# Antibody design against a bacterial acetyltransferase

The target was a bacterial acetyltransferase: MNEIKKDKDKFYIGENSANPIAEITFISTDDNKLIVNHTYVSDSLRGQGIAMKLVEKVIEYARAENKKIVPACSYVDKVMTNKDEYKDILE

The starting antibody Fv, numbered sequentially along each chain, was: VH: EVQLVESGGGLVKPGGSLRLSCAASGFDFAEFDMHWVRQAPGKGLEWVSSIFGYSQHKYYADSVKGRFTISRDNSGNSLFLQMNSLRVEDTAVYYCARNDDFVDEDHTDEDNYNWGQGTLVTVSS VL: QSVLTQTPSASGTPGQRVTISCSGSRSNEAFKFFYWFQQFPGAAPQLLIYRNDKLASGVPARFSGSKSDTSASLAISGLRSEDEAHYYCAAPDFIGSAIVFGGGTKVTVL

Predicted structure:
């Protein structure tokens, strides 16, 4: 079961936060932004849509915390930028 | 095969301008962030500027802000660096670089930092 | 601002193990995944290690990378004369710059 867990600076899959087999990481800023700077999915999890599920967790978190997402890695930039469905939470 | 080829370097006097180009091939250029990294003679690597693929957000080192402008033409697979108000300390080999800080669902992360061979900029009176 | 500090030089004789360190000047939360690059005189840098400990394609297994909370290390086991080069660590940091490079380590084979 690939349960997505949260730590202070990430959502991840794995036994613990230090050694994830998948993760999306971010930096919270003083001005209510999440700088999403890294997305990683191990080869063993590829082809299961895990990267997008991790992005969805960050979106849920950003909306719950009233924060804006700054796409600061290529994957998040690719999937979120210039999409109407994310205009409410993109910086 | 990923290829990055820089051009536009040369000799210029302080206060002058140069425009560097990087021709990219072997990958979907618009999907990748692109970077300029320079190396002064006998010195280490110094990040200069970056630009995101789709959003085209731009970032600059403090030493070049206000003088350099990064841009890209995604349809022409080209990255550019406009360098104005050049100073002697801007003398360096300028490298075009691509990195992939995330593995797409459809391809591997292997060998995910590529460099061109560089173009020399000499600023001298 | 964010700085990566490397040992400036290292040396060894053929067959020895050489270790190079790289440490951040502030919290390791901004430096999550390290790269290592090898650069021969007159050439562009070449990727050795990505994501702290993964070997780039074609890199011999005698190269290895590791990370602890505040630092990264590159080790060269079975040192050879062709390993004489400059080695740079680097890591992404989107607070201030897109990537930070260490100052480089010159490895000399005696």
């Amino acid at each position: 079961m690939n349960e997505i867990k949260k730590d202070k600076d990430k959502f991840y899959i794995g036994e613990n936060s230090a050694n994830p087999i998948a993760e999306i990481t971010f930096i919270s800023t003083d001005d209510n932004k999440l700088i999403v700077n890294h997305t990683y999915v191990s080869d063993s999890l590829r082809g299961q849509g895990i990267a997008m599920k991790l992005v969805e967790k960050v979106i849920e978190y950003a909306r719950a915390e009233n924060k804006k997402i700054v796409p600061a890695c290529s994957y998040v930039d690719k999937v979120m930028t210039n999409k109407d469905e994310y205009k409410d939470i993109l910086e | 095969e990923v290829q990055l080829v820089e051009s536009g370097g040369g000799l210029v006097k302080p206060g002058g301008s140069l425009r560097l180009s990087c021709a990219a091939s072997g990958f979907d250029f618009a999907e990748f962030d692109m970077h300029w990294v320079r190396q002064a003679p006998g010195k280490g690597l110094e990040w200069v500027s970056s630009i995101f693929g789709y959003s085209q957000h731009k970032y600059y080192a403090d030493s070049v802000k206000g003088r350099f402008t990064i841009s890209r033409d995604n349809s022409g697979n080209s990255l550019f660096l406009q360098m104005n108000s050049l100073r002697v300390e801007d003398t360096a080999v300028y490298y075009c670089a691509r990195n992939d800080d995330f593995v797409d669902e459809d391809h591997t992360d292997e060998d995910n930092y590529n460099w061109g061979q560089g173009t020399l900029v000499t600023v001298s009176s | 601002q964010s700085v990566l500090t490397q040992t400036p030089s290292a040396s060894g004789t053929p067959g020895q193990r050489v270790t190079i360190s790289c440490s951040g000047s502030r919290s390791n939360e901004a430096f999550k995944f390290f790269y290592w690059f090898q650069q021969f005189p007159g050439a562009a840098p070449q990727l050795l290690i990505y994501r702290n400990d993964k070997l780039a394609s074609g890199v011999p297994a005698r190269f290895s990378g590791s990370k602890s909370d505040t630092s990264a290390s590159l080790a060269i086991s079975g040192l050879r004369s062709e390993d004489e080069a400059h080695y740079y660590c680097a890591a992404p940091d989107f607070i201030g710059s897109a990537i930070v490079f260490g100052g480089g380590t010159k490895v000399t084979v005696l």

All structures and effects described here are a model's predictions, plausible but untested by experiment.

## CDR-H2, CDR-H3 and the light-chain loops

The first candidate changed heavy phenylalanine 52 to valine, tyrosine 54 to phenylalanine, serine 55 to proline and phenylalanine 102 to threonine. The modelled interaction got weaker, and no reliable pose emerged. Heavy Ser55 had hydrogen-bonded to the target's Asp77, which proline, lacking both hydroxyl and backbone NH, cannot do. Any of the four mutations could have contributed.

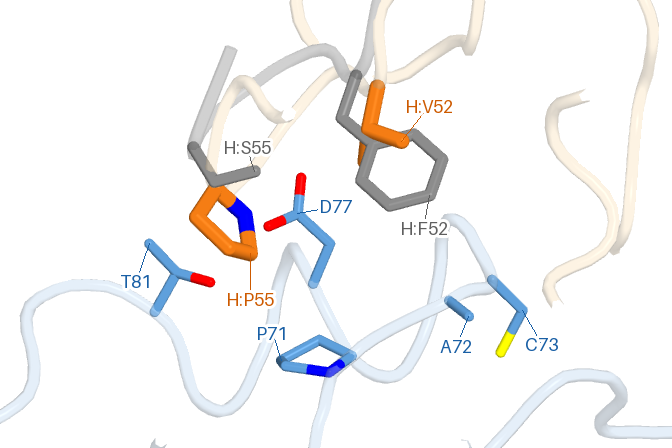
Heavy serine 55 to proline and phenylalanine 52 to valine near target Ala72 and Asp77, with old side chains gray, new ones orange and the target blue. These views use one predicted model apiece and draw its polar contacts as dashes; the text goes by what most predictions agree on, which may be fewer bonds.

Next came heavy tyrosine 54 to isoleucine and serine 55 to arginine. Again the modelled interaction weakened, leaving the pose uncertain. Arginine might have complemented the target's Asp77, but perhaps its length, or the loss of tyrosine's packing on target Lys78, outweighed that.

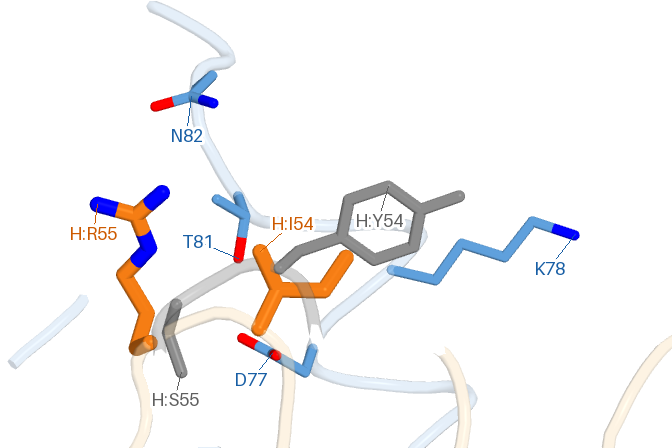
Heavy tyrosine 54 to isoleucine and serine 55 to arginine, beside target Asp77 and Lys78.

Heavy phenylalanine 102 to leucine, with light phenylalanine 33 to tyrosine, phenylalanine 94 to leucine and isoleucine 95 to valine, left the modelled interaction about the same. Heavy Leu102 kept target Tyr75 but lost Thr39, while light Tyr33 gained a hydrogen bond to target Glu23 and light Leu94 packed against Ile27. Gains and losses may have cancelled.

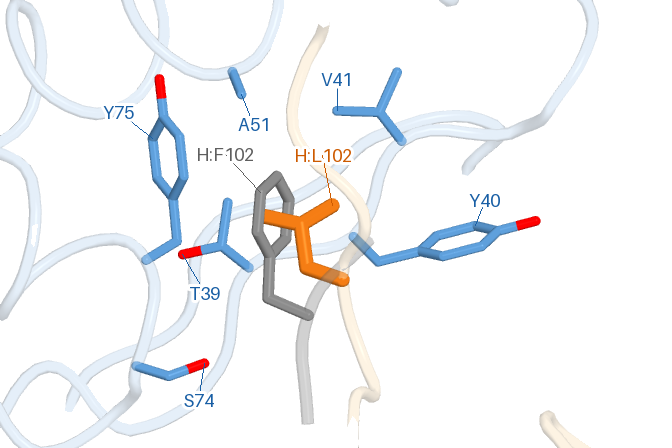
Heavy phenylalanine 102 to leucine, near target Thr39 and Tyr75.

The fourth candidate changed heavy glycine 53 to aspartate, aspartate 100 to glutamate, aspartate 101 to tyrosine and aspartate 104 to asparagine. Its modelled interaction was weaker, with no dependable pose. Possible causes included a new negative charge beside the target's Asp77 and removal of the charge that paired heavy Asp104 with target Lys78.

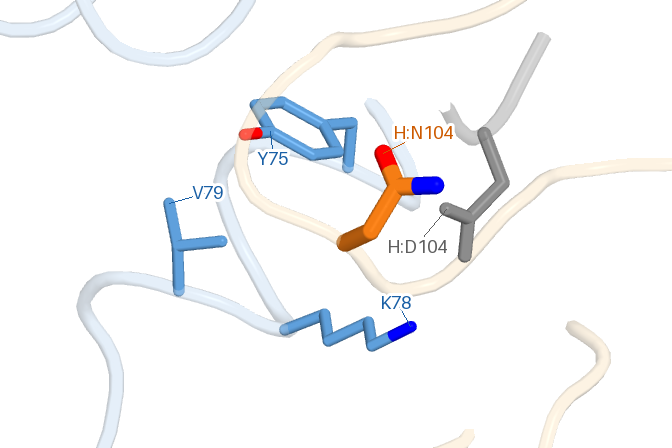
Heavy aspartate 104 to asparagine on the earlier pose, near target Lys78.

With heavy aspartate 101 to histidine and light isoleucine 95 to leucine, the modelled interaction held level. Heavy 101 lost its backbone hydrogen bond to target His38, perhaps offset by light Leu95 settling against target Ile27 and heavy Asp100 bonding to target Ser74.

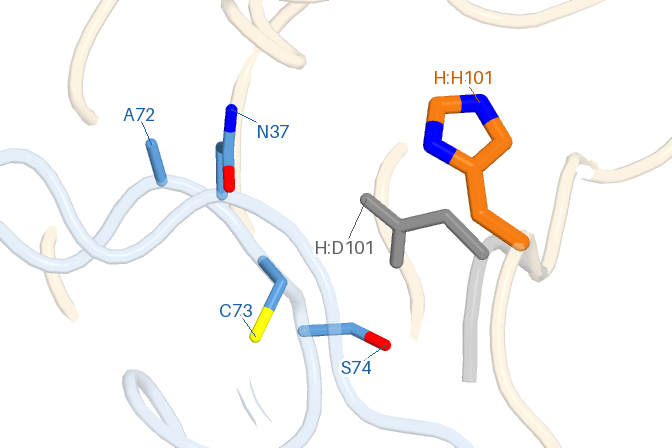
Heavy aspartate 101 to histidine, near target Cys73 and Ser74.

Heavy phenylalanine 102 to serine and threonine 108 to glutamate also made little difference to the modelled interaction. Packing on the target's Thr39 and Tyr75 gave way to a backbone hydrogen bond with its Arg46, while heavy Glu108 found no lasting partner. The ring at 102 seemed dispensable here.

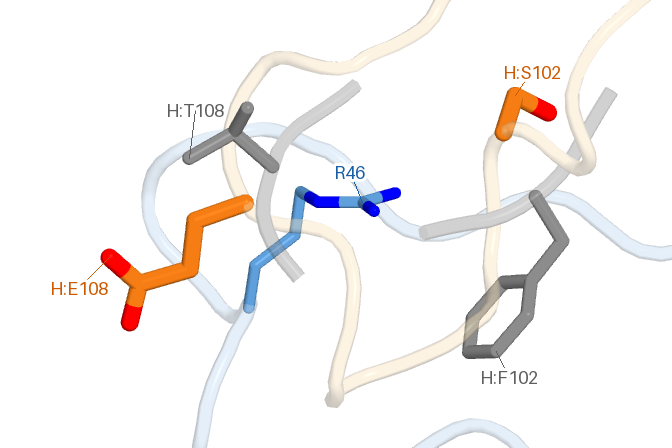
Heavy phenylalanine 102 to serine and threonine 108 to glutamate, with target Arg46.

Pairing heavy serine 55 to aspartate with light phenylalanine 94 to asparagine weakened the modelled interaction, and the pose became unreliable. Aspartate probably repelled the target's Asp77, where serine had hydrogen-bonded, and asparagine removed a ring that had rested on target Asn37.

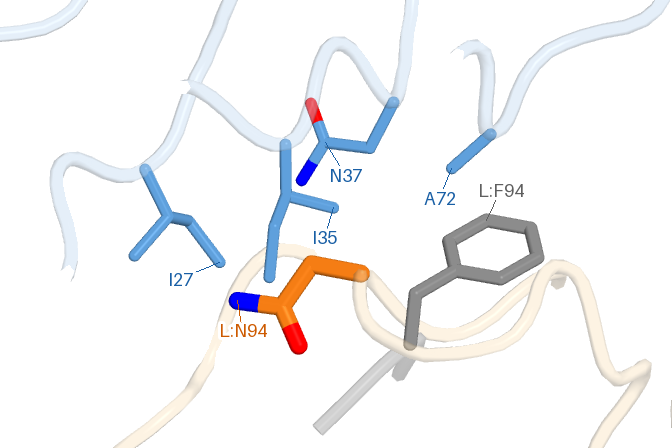
Light phenylalanine 94 to asparagine, near target Ile27 and Asn37.

## Heavy-chain positions around the target's Lys78 and Arg46

Heavy tyrosine 54 to tryptophan, alone, left the modelled interaction essentially unchanged. The larger ring still lay against target Lys78 and reached Asn82, but the backbone hydrogen bond to target Asp77 disappeared.

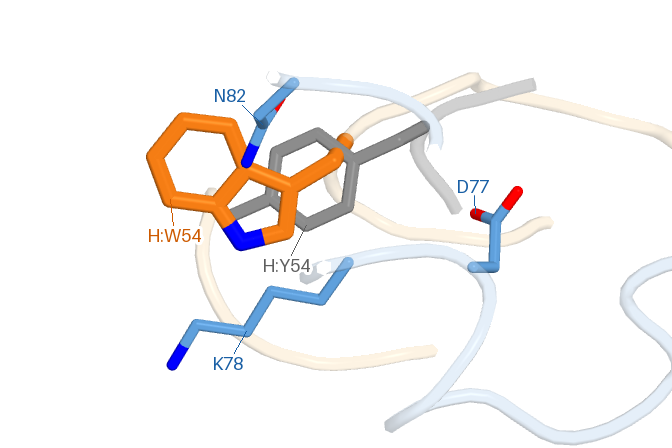
Heavy tyrosine 54 to tryptophan, with target Asp77, Lys78 and Asn82.

After heavy histidine 107 to glutamate, the modelled interaction was no stronger or weaker. A backbone hydrogen bond to target Arg46 dwindled to a glancing contact, and the opposite charges formed no salt bridge.

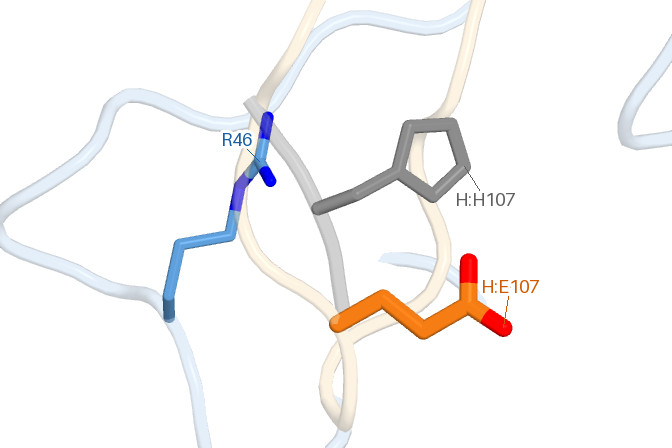
Heavy histidine 107 to glutamate, beside target Arg46.

Heavy threonine 108 to aspartate likewise left the modelled interaction where it was. Threonine had only grazed target Arg46, and aspartate made no consistent contact, suggesting a peripheral position.

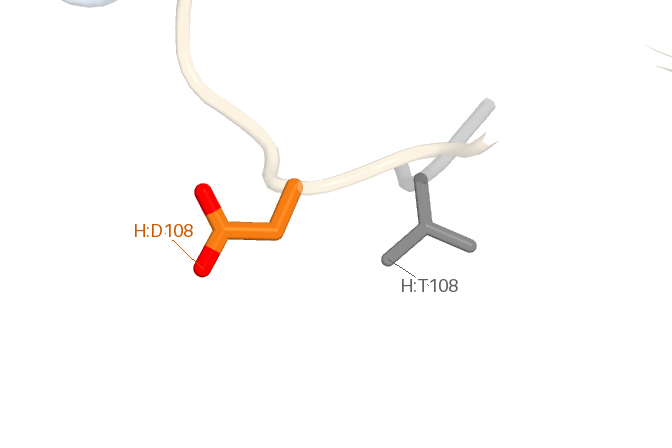
Heavy threonine 108 to aspartate, with no target residue close enough to draw.

The next candidate combined heavy aspartate 28 to threonine, glutamate 105 to proline and threonine 108 to aspartate with light lysine 32 to leucine. The modelled interaction stayed similar, although the pose shifted. Heavy Glu105 had hydrogen-bonded to the target backbone at Gly47 and Ile50; proline instead nestled among target Thr39, Val41, Ala51 and Tyr75. Losses elsewhere, including heavy Glu31's salt bridge to target Lys78, may have offset that packing. The starting antibody remained the working design.

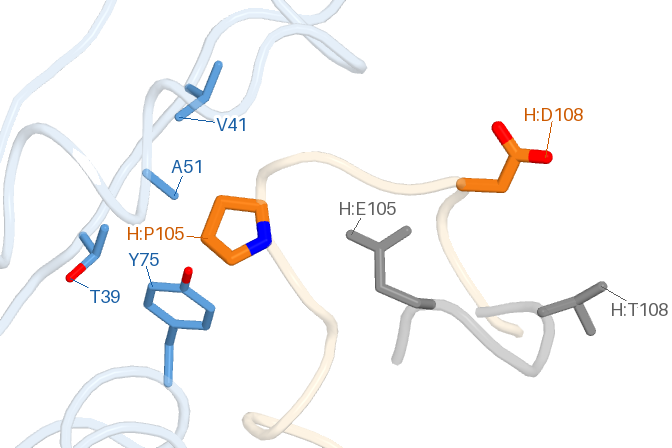
Heavy glutamate 105 to proline and threonine 108 to aspartate, with target Val41, Ala51 and Tyr75.

## CDR-H1, CDR-H3 and CDR-L3

Heavy glutamate 31 to aspartate, aspartate 101 to glutamate and phenylalanine 102 to tyrosine were joined by light phenylalanine 94 to tyrosine. The modelled interaction grew stronger, and this became the working design. Light Tyr94 kept its packing on target Asn37 and added hydrogen bonds to Asn37 and His38, a plausible source of the gain. The heavy contacts explained little: Asp31 touched target Lys78 without the former salt bridge, and Glu101 and Tyr102 only brushed the target.

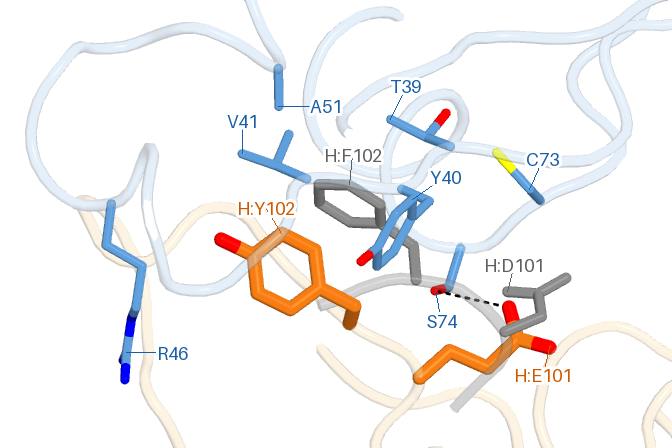
Heavy aspartate 101 to glutamate and phenylalanine 102 to tyrosine, near target Thr39, Val41 and Ser74.

Heavy glutamate 105 to proline, now with light serine 97 to methionine, strengthened the modelled interaction further, and both were kept. The pose shifted, and heavy 105 moved from target Gly47 to Val41, Ala51 and Tyr75, largely nonpolar neighbours suited to proline's ring. Light Met97 made no steady contact, so proline seemed the likelier contributor, though its earlier neutral showing suggested that context mattered.

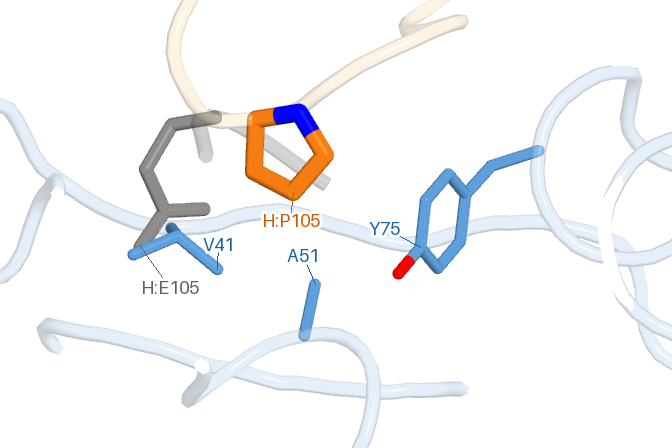
Heavy glutamate 105 to proline, with target Val41, Ala51 and Tyr75.

Light tyrosine 94 to valine, alone, made the modelled interaction weaker. In the working design, tyrosine spanned the target's Ile27, Ile35, Asn37 and Ala72; valine contacted only Asn37 and His38. It was probably too short to cover that nonpolar patch, so tyrosine stayed.

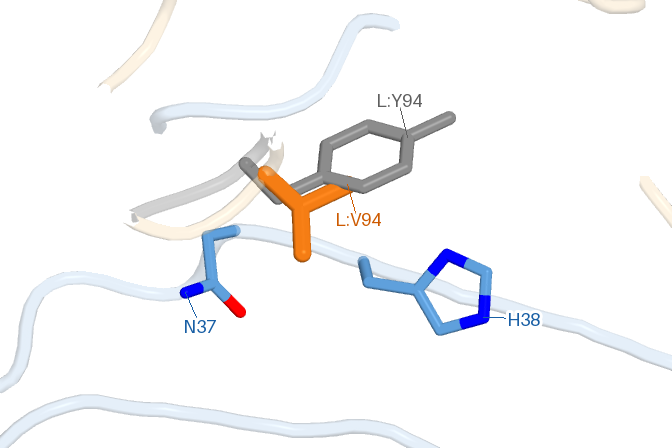
Light tyrosine 94 to valine, beside target Asn37 and His38.

## The heavy-chain loops opposite the target's Ser74

The modelled interaction following heavy phenylalanine 52 to tyrosine and tyrosine 102 to phenylalanine was weaker, and neither mutation was kept. Heavy 52 retained target Ala72 but lost Pro71 and Asp77. Heavy 102 lost its packing on target His38 and its backbone bond to Ser74, and barely reached Thr39. Either moved hydroxyl could have been responsible.

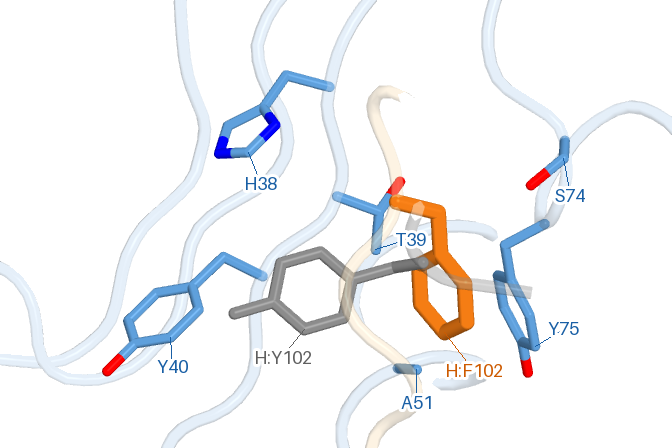
Heavy tyrosine 102 to phenylalanine, near target His38, Thr39 and Ser74.

Heavy aspartate 33 to valine made the modelled interaction much stronger, and it was carried forward. Aspartate had sat close to the target's equally negative Asp77. Valine only skimmed target Ser74, so the benefit probably came from relieving repulsion. Heavy Phe52 and Val103 gained packing on target Cys73 and Lys78, respectively, although heavy Tyr102 and Pro105 gave up some contacts.

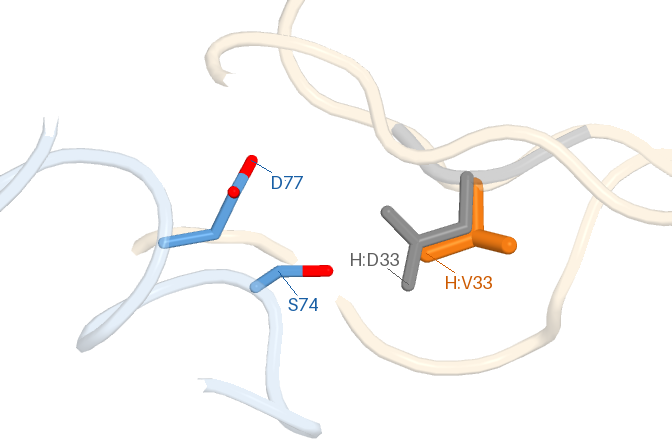
Heavy aspartate 33 to valine, with target Ser74 and Asp77.

## The whole interface

That candidate was the best overall, with a confident pose and a far stronger modelled interaction than the start. It carried heavy Asp31, Val33, Glu101, Tyr102 and Pro105, and light Tyr94 and Met97.

Its sequence was: VH: EVQLVESGGGLVKPGGSLRLSCAASGFDFADFVMHWVRQAPGKGLEWVSSIFGYSQHKYYADSVKGRFTISRDNSGNSLFLQMNSLRVEDTAVYYCARNDEYVDPDHTDEDNYNWGQGTLVTVSS VL: QSVLTQTPSASGTPGQRVTISCSGSRSNEAFKFFYWFQQFPGAAPQLLIYRNDKLASGVPARFSGSKSDTSASLAISGLRSEDEAHYYCAAPDYIGMAIVFGGGTKVTVL

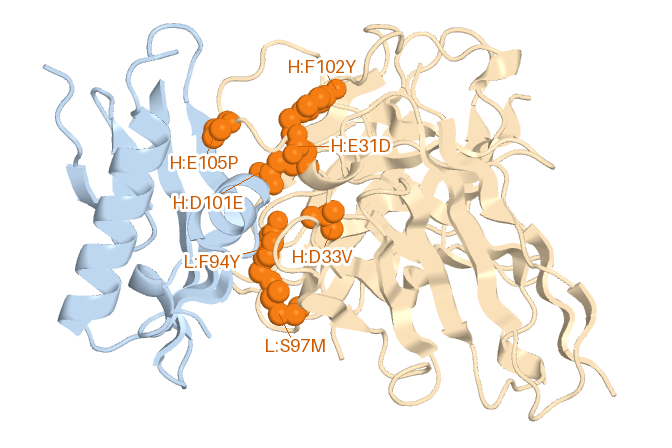
The final complex, with the target pale blue, the antibody pale orange and side chains differing from the start as orange spheres.

Most clearly, the predictions favored an uncharged heavy 33 near the target's Asp77, and a large ring at light 94 covering target Ile27, Asn37 and Ala72. Single mutations supported both.

Less directly, they favored phenylalanine at heavy 52 against target Ala72 and Cys73, an aromatic heavy 54 against Lys78, and serine at heavy 55 hydrogen-bonding to Asp77. Proline at heavy 105 suited the patch around target Val41, Ala51 and Tyr75. Heavy Glu101 bonded to the backbone of target Ser74, while light Phe33 and Arg51 lay against target His38.

The predictions argued against placing negative charge beside the target's Asp77 or shrinking light Tyr94 to valine. Every candidate replacing heavy Ser55 also had a weaker modelled interaction, though always alongside other mutations. Acids at heavy 107 or 108, near target Arg46, brought no predicted gain.